# Nanobody variants against a polymerase nucleotidyl transferase domain-containing protein

The nanobody covers a surface made of the target's C-terminal loop, the strand residues beside it and the flanking helices, where nonpolar side chains lie among charged ones. The target is a polymerase nucleotidyl transferase domain-containing protein.

Target sequence: MPDKGLGRKDIEDILHELKAGLRALYGERLVSVILYGSYARGEATDDSDIDVAVVLKGEVAPGREIDRMLDVTTDLSLEHNTLVGVIPVSVDALEKRNSPLLMNLRREGMSL

Starting nanobody: QVQLVESGGGLVQAGGSLRLSCAASGFSIGLYLMGWYRQAPGKQRELVAAINGFGETKYGDSVKGRFTISRGNAKNTVYLQMNSLSVEDTAVYYCARASGFGLDFTGPEDMDYWGQGTQVTVSS

Here is the predicted structure of the unmutated complex.
């Protein structure tokens, strides 16, 4: 009966399952999955989503990538009774751009 | 600019312990596979230990059970605790960051940044 969200082991298991599902979908285009947000900061509660950035090679069209990942993320969210929220980012953006999301990923991100 | 600075090396008697530190700047260690490698005279550089952003670790066969890699996120620093040292552990120890963001390979050729190295010498 956790009142502080999922434990680190649970998060690790979910992220490994996510990565495996996305590897089947993207192959070598998938570079990594990065946990960020409240779980990465150790501030998660029972109401917290699992925030994940999905790092992909090549050009990223966010709407298309989210649609492509939808079955994987929906199945995982239902299986674990928690929202697994994903946002796709390109390797180039993560290395070069300075949006608030990318700065947060660099500051607090935990890559698998 | 990415910078890795090792410290903590020195002379120690066999059976002794040392703790190495690798202070990183210019990037967050949580985003990358970080590792310790060593090179003894006349030998090739080899993996000692590696750690990813979630704290999952990999060790070279010769150091398992004696060495522990860890990381301090607040200090952006990677550590290597070396216990039960023997003469065979004498080497220059290097901190390294893997290329890219993925965790496919831990060989020396998979690293894109290296520290300057710190000498560890174990006397009998």
């Amino acid at each position: 009966m956790p009142d502080k969200g999922l434990g680190r082991k649970d998060i690790e298991d979910i992220l490994h399952e996510l990565k495996a599902g996305l590897r089947a979908l993207y192959g070598e285009r998938l570079v990594s999955v990065i946990l960020y947000g409240s779980y990465a900061r150790g501030e998660a509660t029972d109401d917290s989503d699992i925030d994940v950035a999905v790092v992909l090679k090549g050009e990223v069209a966010p709407g298309r990538e989210i649609d492509r990942m939808l079955d994987v993320t929906t199945d995982l969210s239902l299986e674990h009774n928690t929202l697994v929220g994903v946002i796709p980012v390109s390797v180039d953006a993560l290395e070069k751009r300075n949006s608030p999301l990318l700065m947060n990923l660099r500051r607090e991100g935990m890559s698998l | 600019q990415v910078q890795l600075v090792e410290s903590g090396g020195g002379l120690v008697q066999a059976g002794g312990s040392l703790r190495l530190s690798c202070a990183a700047s210019g990037f967050s260690i949580g985003l990358y596979l970080m590792g310790w490698y060593r090179q003894a005279p006349g030998k090739q550089r080899e993996l000692v230990a590696a750690i990813n952003g979630f704290g999952e670790t990999k060790y070279g066969d010769s150091v398992k059970g004696r060495f522990t890699i860890s990381r301090g996120n607040a200090k952006n620093t990677v550590y290597l605790q070396m216990n039960s040292l023997s003469v065979e552990d004498t080497a220059v120890y290097y901190c390294a960051r893997a290329s890219g963001f993925g965790l496919d390979f831990t060989g020396p050729e998979d690293m894109d940044y290296w520290g300057q190295g710190t000498q560890v010498t174990v006397s009998s």

All structures and outcomes here come from computational prediction, and none from an assay. Numbering runs sequentially along each chain and follows no antibody scheme. Residues belong to the nanobody unless marked as the target's.

In the starting model, Leu31 of CDR1 rests against target Ile34, Leu105, Arg106 and Gly109. Phe54 of CDR2 covers a patch that includes target Leu15, Leu35, Met110 and Leu112, and Phe101 of CDR3 lies on target Val31. Gly30 and Gly53 form backbone-to-backbone hydrogen bonds with target Ser111. Each variant is made from, and compared with, the best design so far, called the incumbent.

1. Leu31→Ser gives a large predicted loss of affinity. Leucine fits against target Ile34, Leu105, Arg106 and Gly109, whereas the serine variant has no reliable placement on the target. A small polar side chain presumably cannot replace the nonpolar surface that leucine buries. The starting design remains the incumbent.

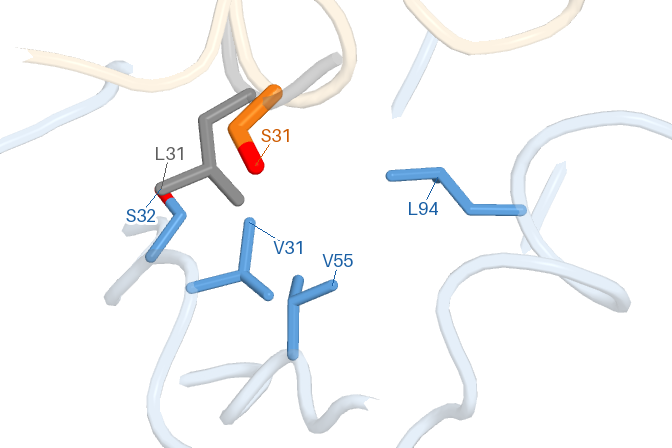
Leu31→Ser with target Val31, Ser32, Val55 and Leu94, the old binder overlaid on the new pose; old side chains are gray, new ones orange and target residues blue. These views use one predicted model apiece and draw its polar contacts as dashes; the discussion ignores those that don't recur across predictions.

2. Following Ser28→Asp and Leu103→Tyr, the complex is predicted to be far less stable. Ser28 hydrogen-bonds to the backbone of target Arg106, while Leu103 has no consistent partner. Aspartate cannot donate a hydrogen bond as serine does, but with paired mutations and an uncertain structure the cause stays open. Neither is kept.

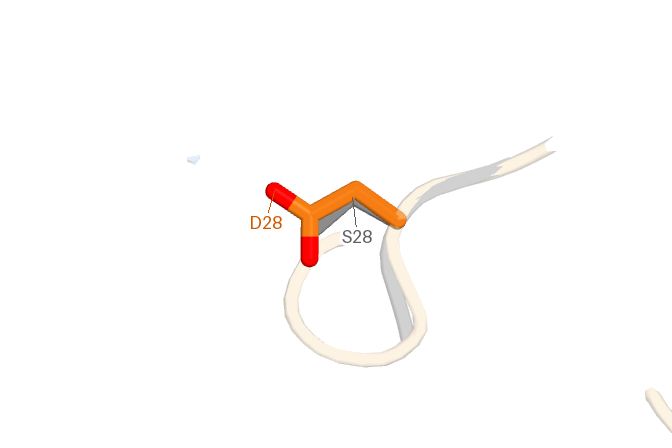
Ser28→Asp, with the old binder overlaid on the new pose and no target residue drawn.

3. The mutation Gly30→Asn greatly strengthens the modelled interaction. Position 30 keeps its backbone pairing with target Ser111, and the new side chain hydrogen-bonds to the backbone of target Gly109. Ser28 also settles against target Arg106, and the Phe101 backbone bonds to target Lys19. The amide probably helps by engaging exposed main chain in the target's loop. This variant becomes the incumbent.

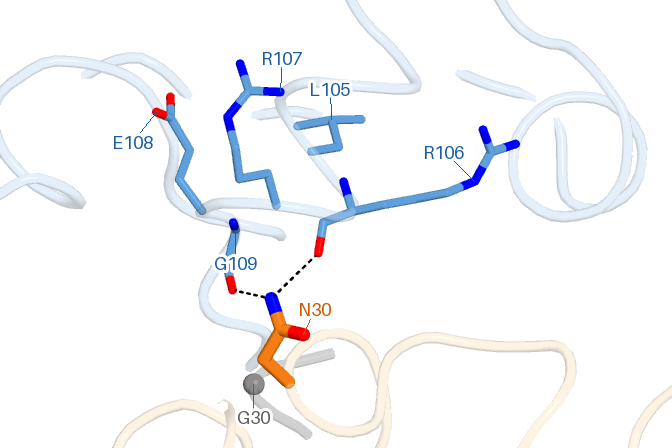
Gly30→Asn beside target Leu105 through Gly109.

4. For the Glu56→Asp and Gly102→Val variant, predicted binding deteriorates sharply. Glu56 lies against target His16 and hydrogen-bonds to it, despite the like charge of target Glu12 nearby. Gly102 only grazes target Lys19 and Leu112. The shorter acid may fall short of the histidine, or valine may strain CDR3, but the model is too uncertain to say. Both mutations are dropped.

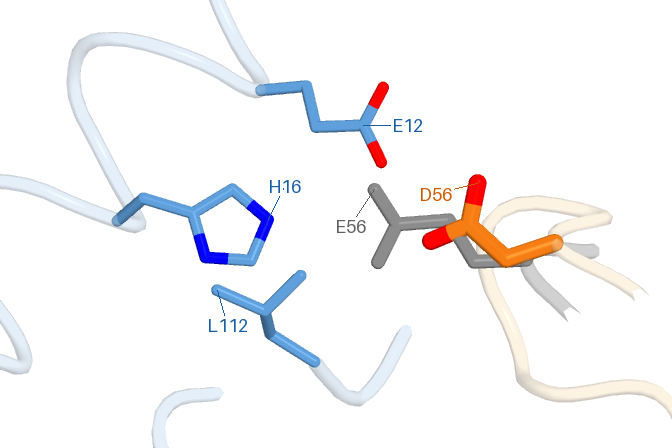
Glu56→Asp with target Glu12, His16 and Leu112.

5. Versus the incumbent, the variant with Asn30→Ser, Leu31→Ser, Tyr32→Thr and Arg97→Asp is predicted to bind much more weakly, and it has no dependable pose. It alters the CDR1 contacts around target Gly109 and reverses the charge that paired with target Glu95. Leu31→Ser was damaging alone and may be enough to explain the result. The incumbent stands.

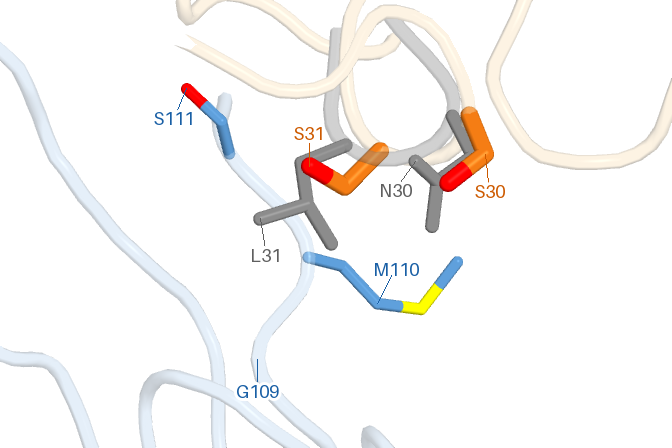
Leu31→Ser and Asn30→Ser in an overlay with target Gly109, Met110 and Ser111.

6. Arg97→His with Ser99→Arg gives a predicted loss of affinity. His97 gives up the salt bridge to target Glu95, and Arg99 takes it over, replacing a serine that only brushed target Val31. Meanwhile Asp104 loses its salt bridge to target Arg23. Relocating the positive charge appears to preserve one ion pair at the expense of another, and the variant is set aside.

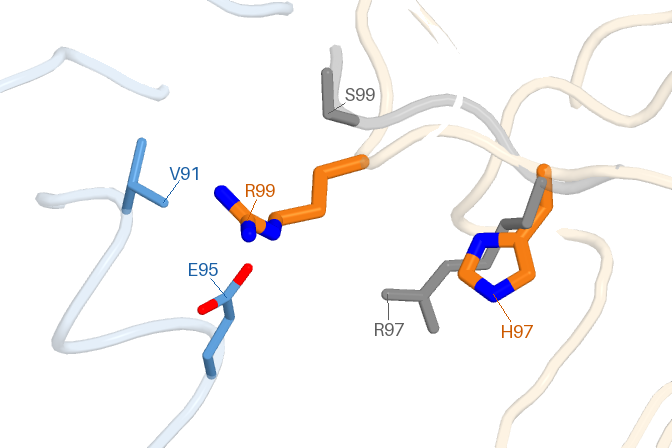
Ser99→Arg and Arg97→His in an overlay with target Val91 and Glu95.

7. Following Gly100→Ser, the modelled complex is less stable. Glycine makes marginal contact with target Val31, serine finds no lasting partner, and neighboring Phe101 comes away from target Glu28. The effect may be indirect, through the shape of CDR3 in this sequence context. The incumbent is unchanged.

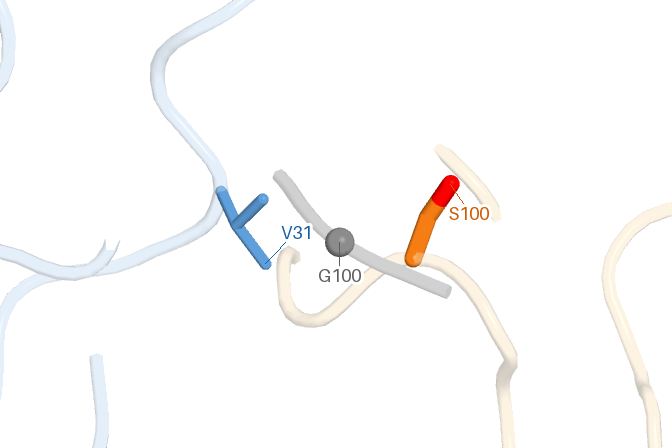
Gly100→Ser beside target Val31.

8. The mutation Gly102→Asp weakens the predicted interaction. Aspartate forms salt bridges with target Lys19 and Arg23, and Phe101 gains packing against target Val31 and Ser32. However, Phe54 leaves target Arg8, Arg97 loses target Glu95, and the Phe101 backbone no longer bonds to target Lys19. The new ion pairs apparently do not repay these losses, and the mutation is not kept.

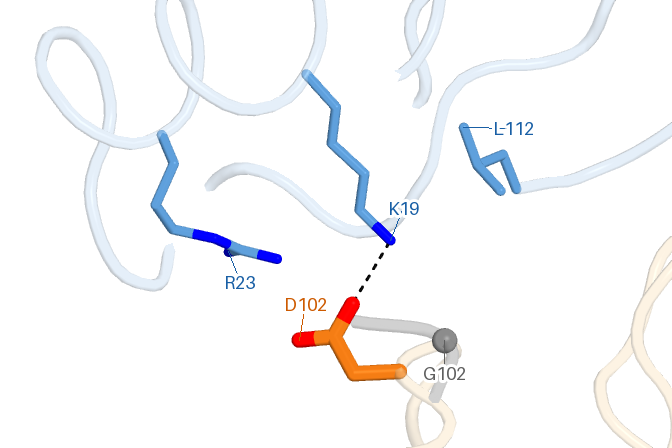
Gly102→Asp with target Lys19, Arg23 and Leu112.

9. For the Asn30→Ser and Tyr32→Asn variant, binding is expected to deteriorate greatly, and no well-defined complex emerges. Serine may be too short to reach the backbone of target Gly109 as asparagine does. Tyr32 only skims target Leu94, Glu95 and Ser111, although its ring could also support the nanobody's own loops. Neither mutation is retained.

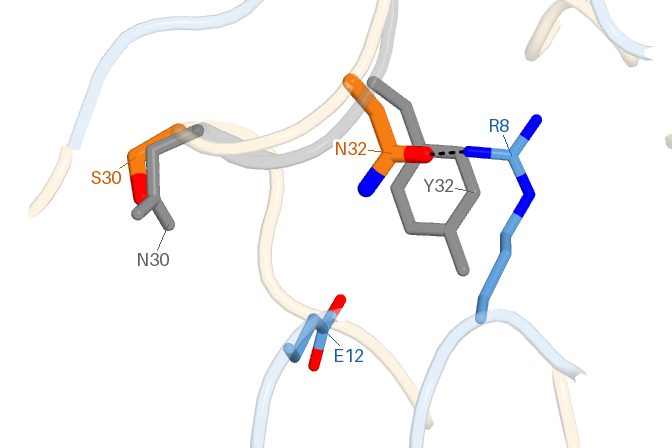
Asn30→Ser and Tyr32→Asn in an overlay with target Arg8 and Glu12.

10. Against the incumbent, the Gly53→Phe and Phe101→Leu variant is computed to be a far weaker binder, with no reliable placement. Gly53 pairs with the backbone of target Ser111, a close approach that a bulky ring could obstruct. Phe101 lies against target Arg23 and Glu28, where leucine would offer less surface. Either change could be responsible, and both are discarded.

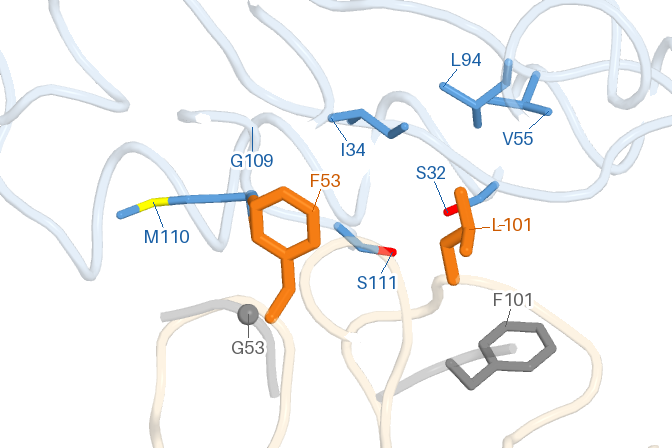
Phe101→Leu and Gly53→Phe in an overlay with target Ser32, Ile34, Leu94 and Gly109 through Ser111.

11. Gly100→Ser, Leu103→Gly, Asp104→Glu and Asp112→Asn together give a predicted gain of affinity. Asp104 paired only with target Arg23, whereas Glu104 also reaches target Lys19, plausibly because it is longer. Ser100 and Gly103 touch the target lightly, and Asn112 has no stable contact. Phe101 now rests on target Leu94 and Glu95 and loses its backbone bond to target Lys19. Phe54 parts from target Arg8, and Arg97 from target Glu95. No single mutation can be credited, and all four pass into the new incumbent, including the serine that was unfavorable alone.

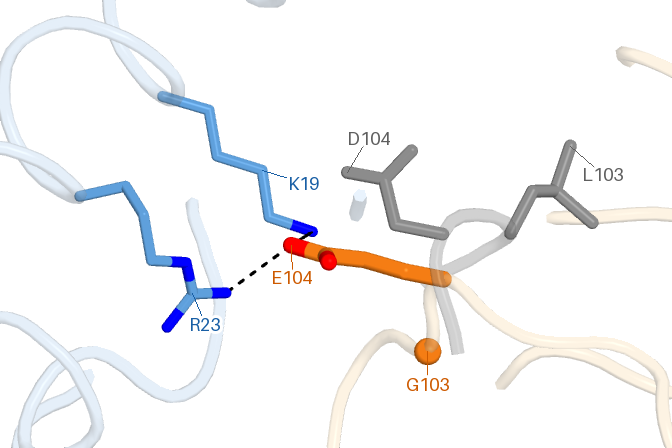
Asp104→Glu and Leu103→Gly with target Lys19 and Arg23.

12. Following Asn30→Ser, Leu31→Pro, Tyr32→Ser and Gly102→Ala, the predicted complex is far less stable and its geometry is uncertain. In the incumbent, Asn30 bonds to the backbone of target Arg106 and Gly109, and the Leu31 backbone bonds to target Ser111. Proline lacks both a backbone NH and leucine's reach, so it is a plausible contributor. None of the mutations is kept.

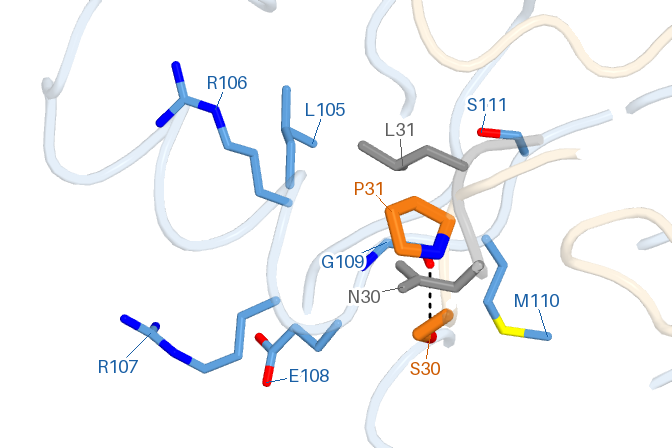
Leu31→Pro and Asn30→Ser beside target Leu105 through Ser111.

13. The mutation Gly102→Leu greatly weakens the computed interaction. Glycine sits at the fringe of target Ser32, Ser111 and Leu112, and the leucine variant cannot be placed with confidence. Such light contacts do not explain so large a loss. The incumbent is retained.

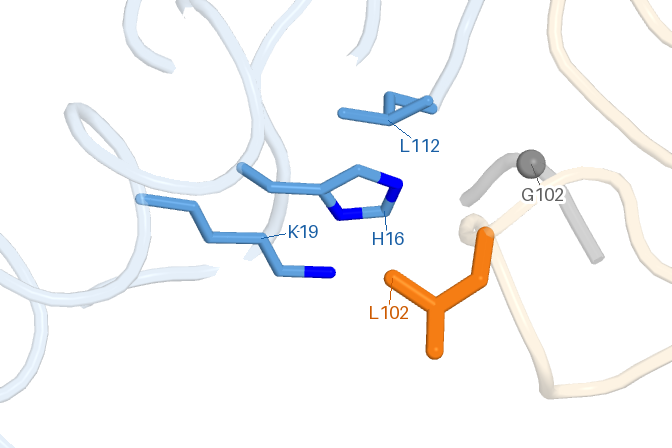
Gly102→Leu in an overlay with target His16, Lys19 and Leu112.

14. For the variant with Ser28→Thr, Asn30→Gly, Gly102→Met and Glu104→Asp, predicted binding falls steeply, leaving no trustworthy pose. The changes remove the amide that bonds to target Arg106 and Gly109 and shorten the acid that spans target Lys19 and Arg23. Reversing variant 3 probably contributes, though the individual effects cannot be separated. The incumbent stands.

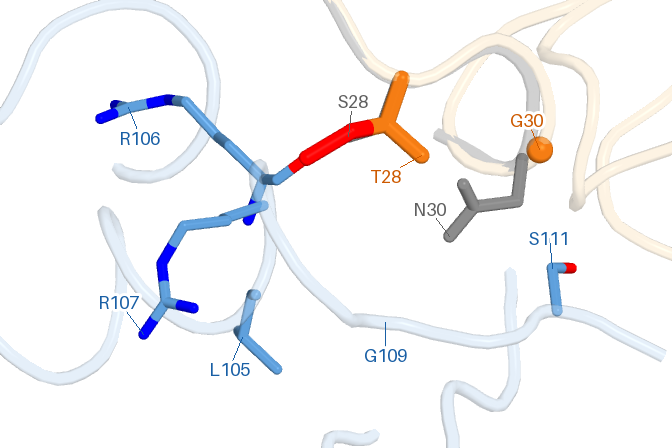
Asn30→Gly and Ser28→Thr in an overlay with target Leu105, Arg106, Arg107, Gly109 and Ser111.

15. Compared with the incumbent, the Asn30→Gly and Phe101→Met variant is predicted to be much the weaker binder. The nanobody shifts, Gly30 keeps none of the asparagine's hydrogen bonds, and Met101 does not take up the ring's place on target Val91, Leu94 and Glu95. Leu31 also loses its packing against target Leu105 and its bond to target Ser111, from which Phe54 withdraws too. Loosening CDR1 and CDR3 together seems to unsettle the wider interface, and both mutations are dropped.

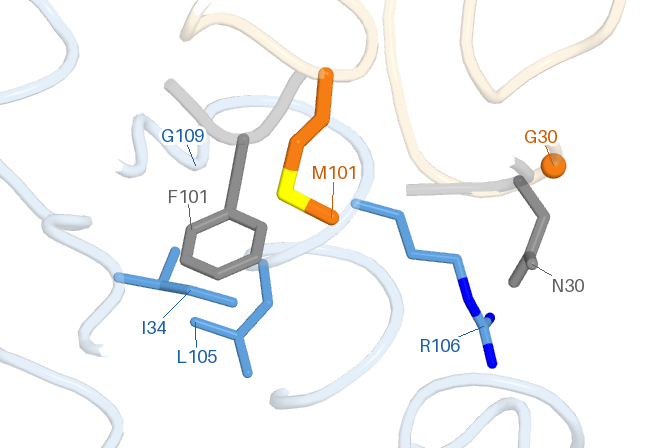
Phe101→Met and Asn30→Gly in an overlay with target Ile34, Leu105, Arg106 and Gly109.

16. Asn30→Gly with Ser100→Ala gives a large predicted loss of affinity. Gly30 still pairs with the backbone of target Ser111, but the side-chain bonds to target Arg106 and Gly109 vanish, as does the bond from Leu31 to target Ser111. Position 100 loses a faint contact with target Val31, while Phe54 gains one with target Ile11. Read alongside variant 3, this suggests that backbone pairing at position 30 is no substitute for the amide. The variant is set aside.

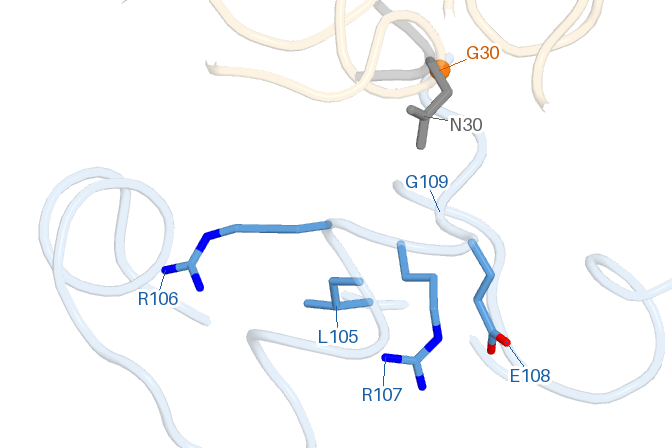
Asn30→Gly beside target Leu105 through Gly109.

17. Following Ser28→Asp, Leu31→Met, Asn52→Ser and Phe101→His, the complex is expected to be far less stable, and no clear arrangement is found. Leu31 and Phe101 both supply nonpolar packing, around target Ile34 and Leu94 respectively. Flexible methionine and polar histidine may fit these surfaces less well. Ser28→Asp also featured in the loss in variant 2, so the cause is unresolved. Nothing is carried forward.

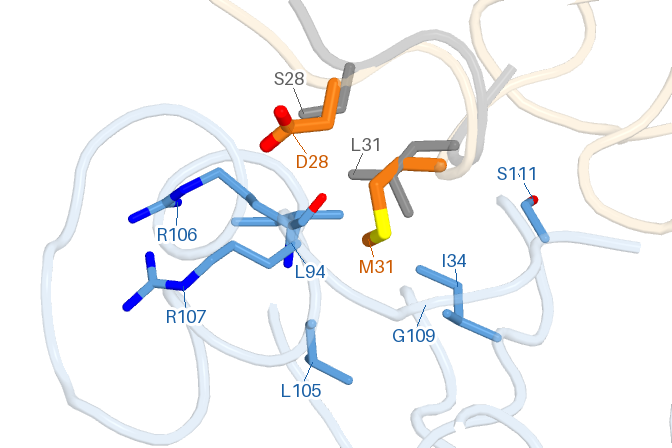
Leu31→Met and Ser28→Asp with target residues including Ile34, Leu105, Arg106 and Gly109.

18. The combination of Leu31→Arg, Tyr32→Ala, Gly53→Asn and Ser100→Ile severely weakens the modelled interaction. In the incumbent's geometry, Arg31 would bring a positive charge onto a largely nonpolar patch beside target Arg106, and Asn53 would add bulk next to target Ser111. Both explanations are tentative, since the variant has no dependable pose. The incumbent is unchanged.

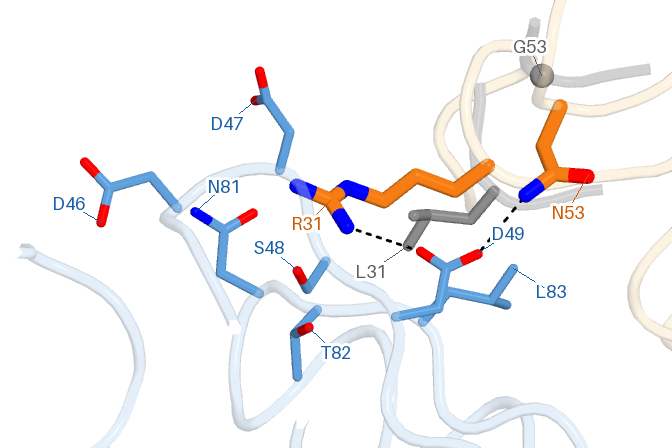
Leu31→Arg and Gly53→Asn in an overlay with target Asp46 through Asp49 and Asn81 through Leu83.

19. For the Phe54→Ile and Gly102→His variant, predicted binding improves. Ile54 keeps the packing against target Leu15, Leu35, Met110 and Leu112, no longer lies on target Glu12, and pairs its backbone with that of target Ser111. The backbones of His102 and Gly103 also bond to that serine, and the Phe101 backbone bonds to target Ser32. Asn30 gains packing against target Met110, while both it and Ser28 release target Arg106. The gain plausibly reflects the richer hydrogen bonding, though neither mutation is tested alone. The fit of histidine also suggests that size alone does not explain variant 13. Both mutations are kept.

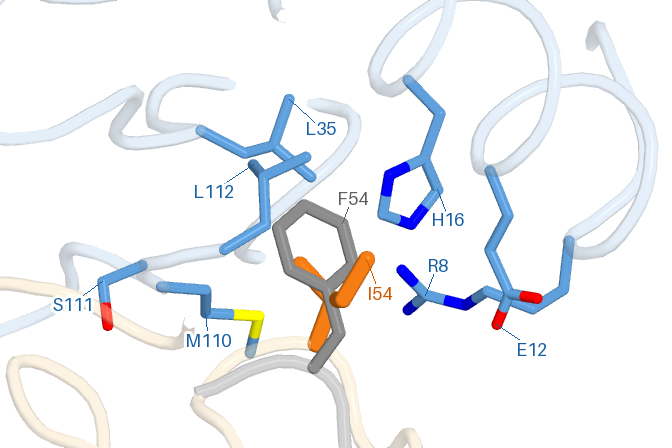
Phe54→Ile with target Arg8, Glu12, His16, Leu35 and Met110 through Leu112.

Variant 19 is the best design overall, with a confidently modelled interface and far stronger predicted binding than the start. It carries Gly30→Asn, Phe54→Ile, Gly100→Ser, Gly102→His, Leu103→Gly, Asp104→Glu and Asp112→Asn.

Final nanobody: QVQLVESGGGLVQAGGSLRLSCAASGFSINLYLMGWYRQAPGKQRELVAAINGIGETKYGDSVKGRFTISRGNAKNTVYLQMNSLSVEDTAVYYCARASSFHGEFTGPEDMNYWGQGTQVTVSS

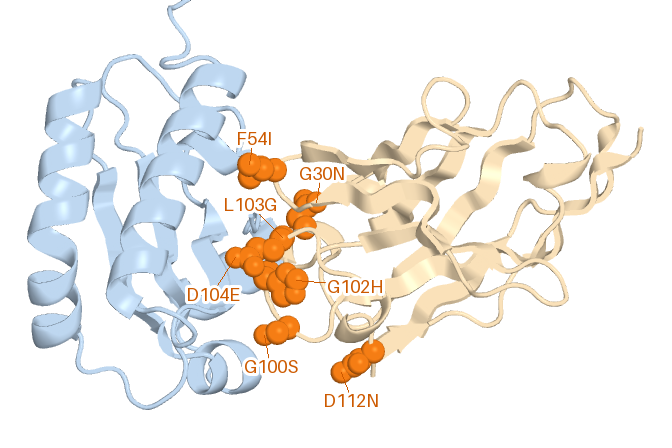
The final complex, with the target pale blue, the nanobody pale orange and the side chains that differ from the start as orange spheres.

The predictions favor a binder that gathers backbone hydrogen bonds from all three CDRs around target Ser111 and surrounds them with nonpolar packing. Single mutations give the clearest support to asparagine at position 30, against the target's C-terminal loop, and leucine at 31, against target Ile34. Combined mutations suggest glycine at 53, a hydrophobic residue such as isoleucine at 54, and phenylalanine at 101 on the target helix bearing Val91 and Leu94. They also favor glutamate at 56, beside target His16, and at 104, between target Lys19 and Arg23.

The predictions disfavor removing the amide at 30, placing a small polar residue at 31, and adding salt bridges that displace existing contacts. Positions 100 and 102 call for care. Serine at 100 and aspartate or leucine at 102 each lower predicted affinity alone, while Ser100 and His102 are favored only as parts of combined changes.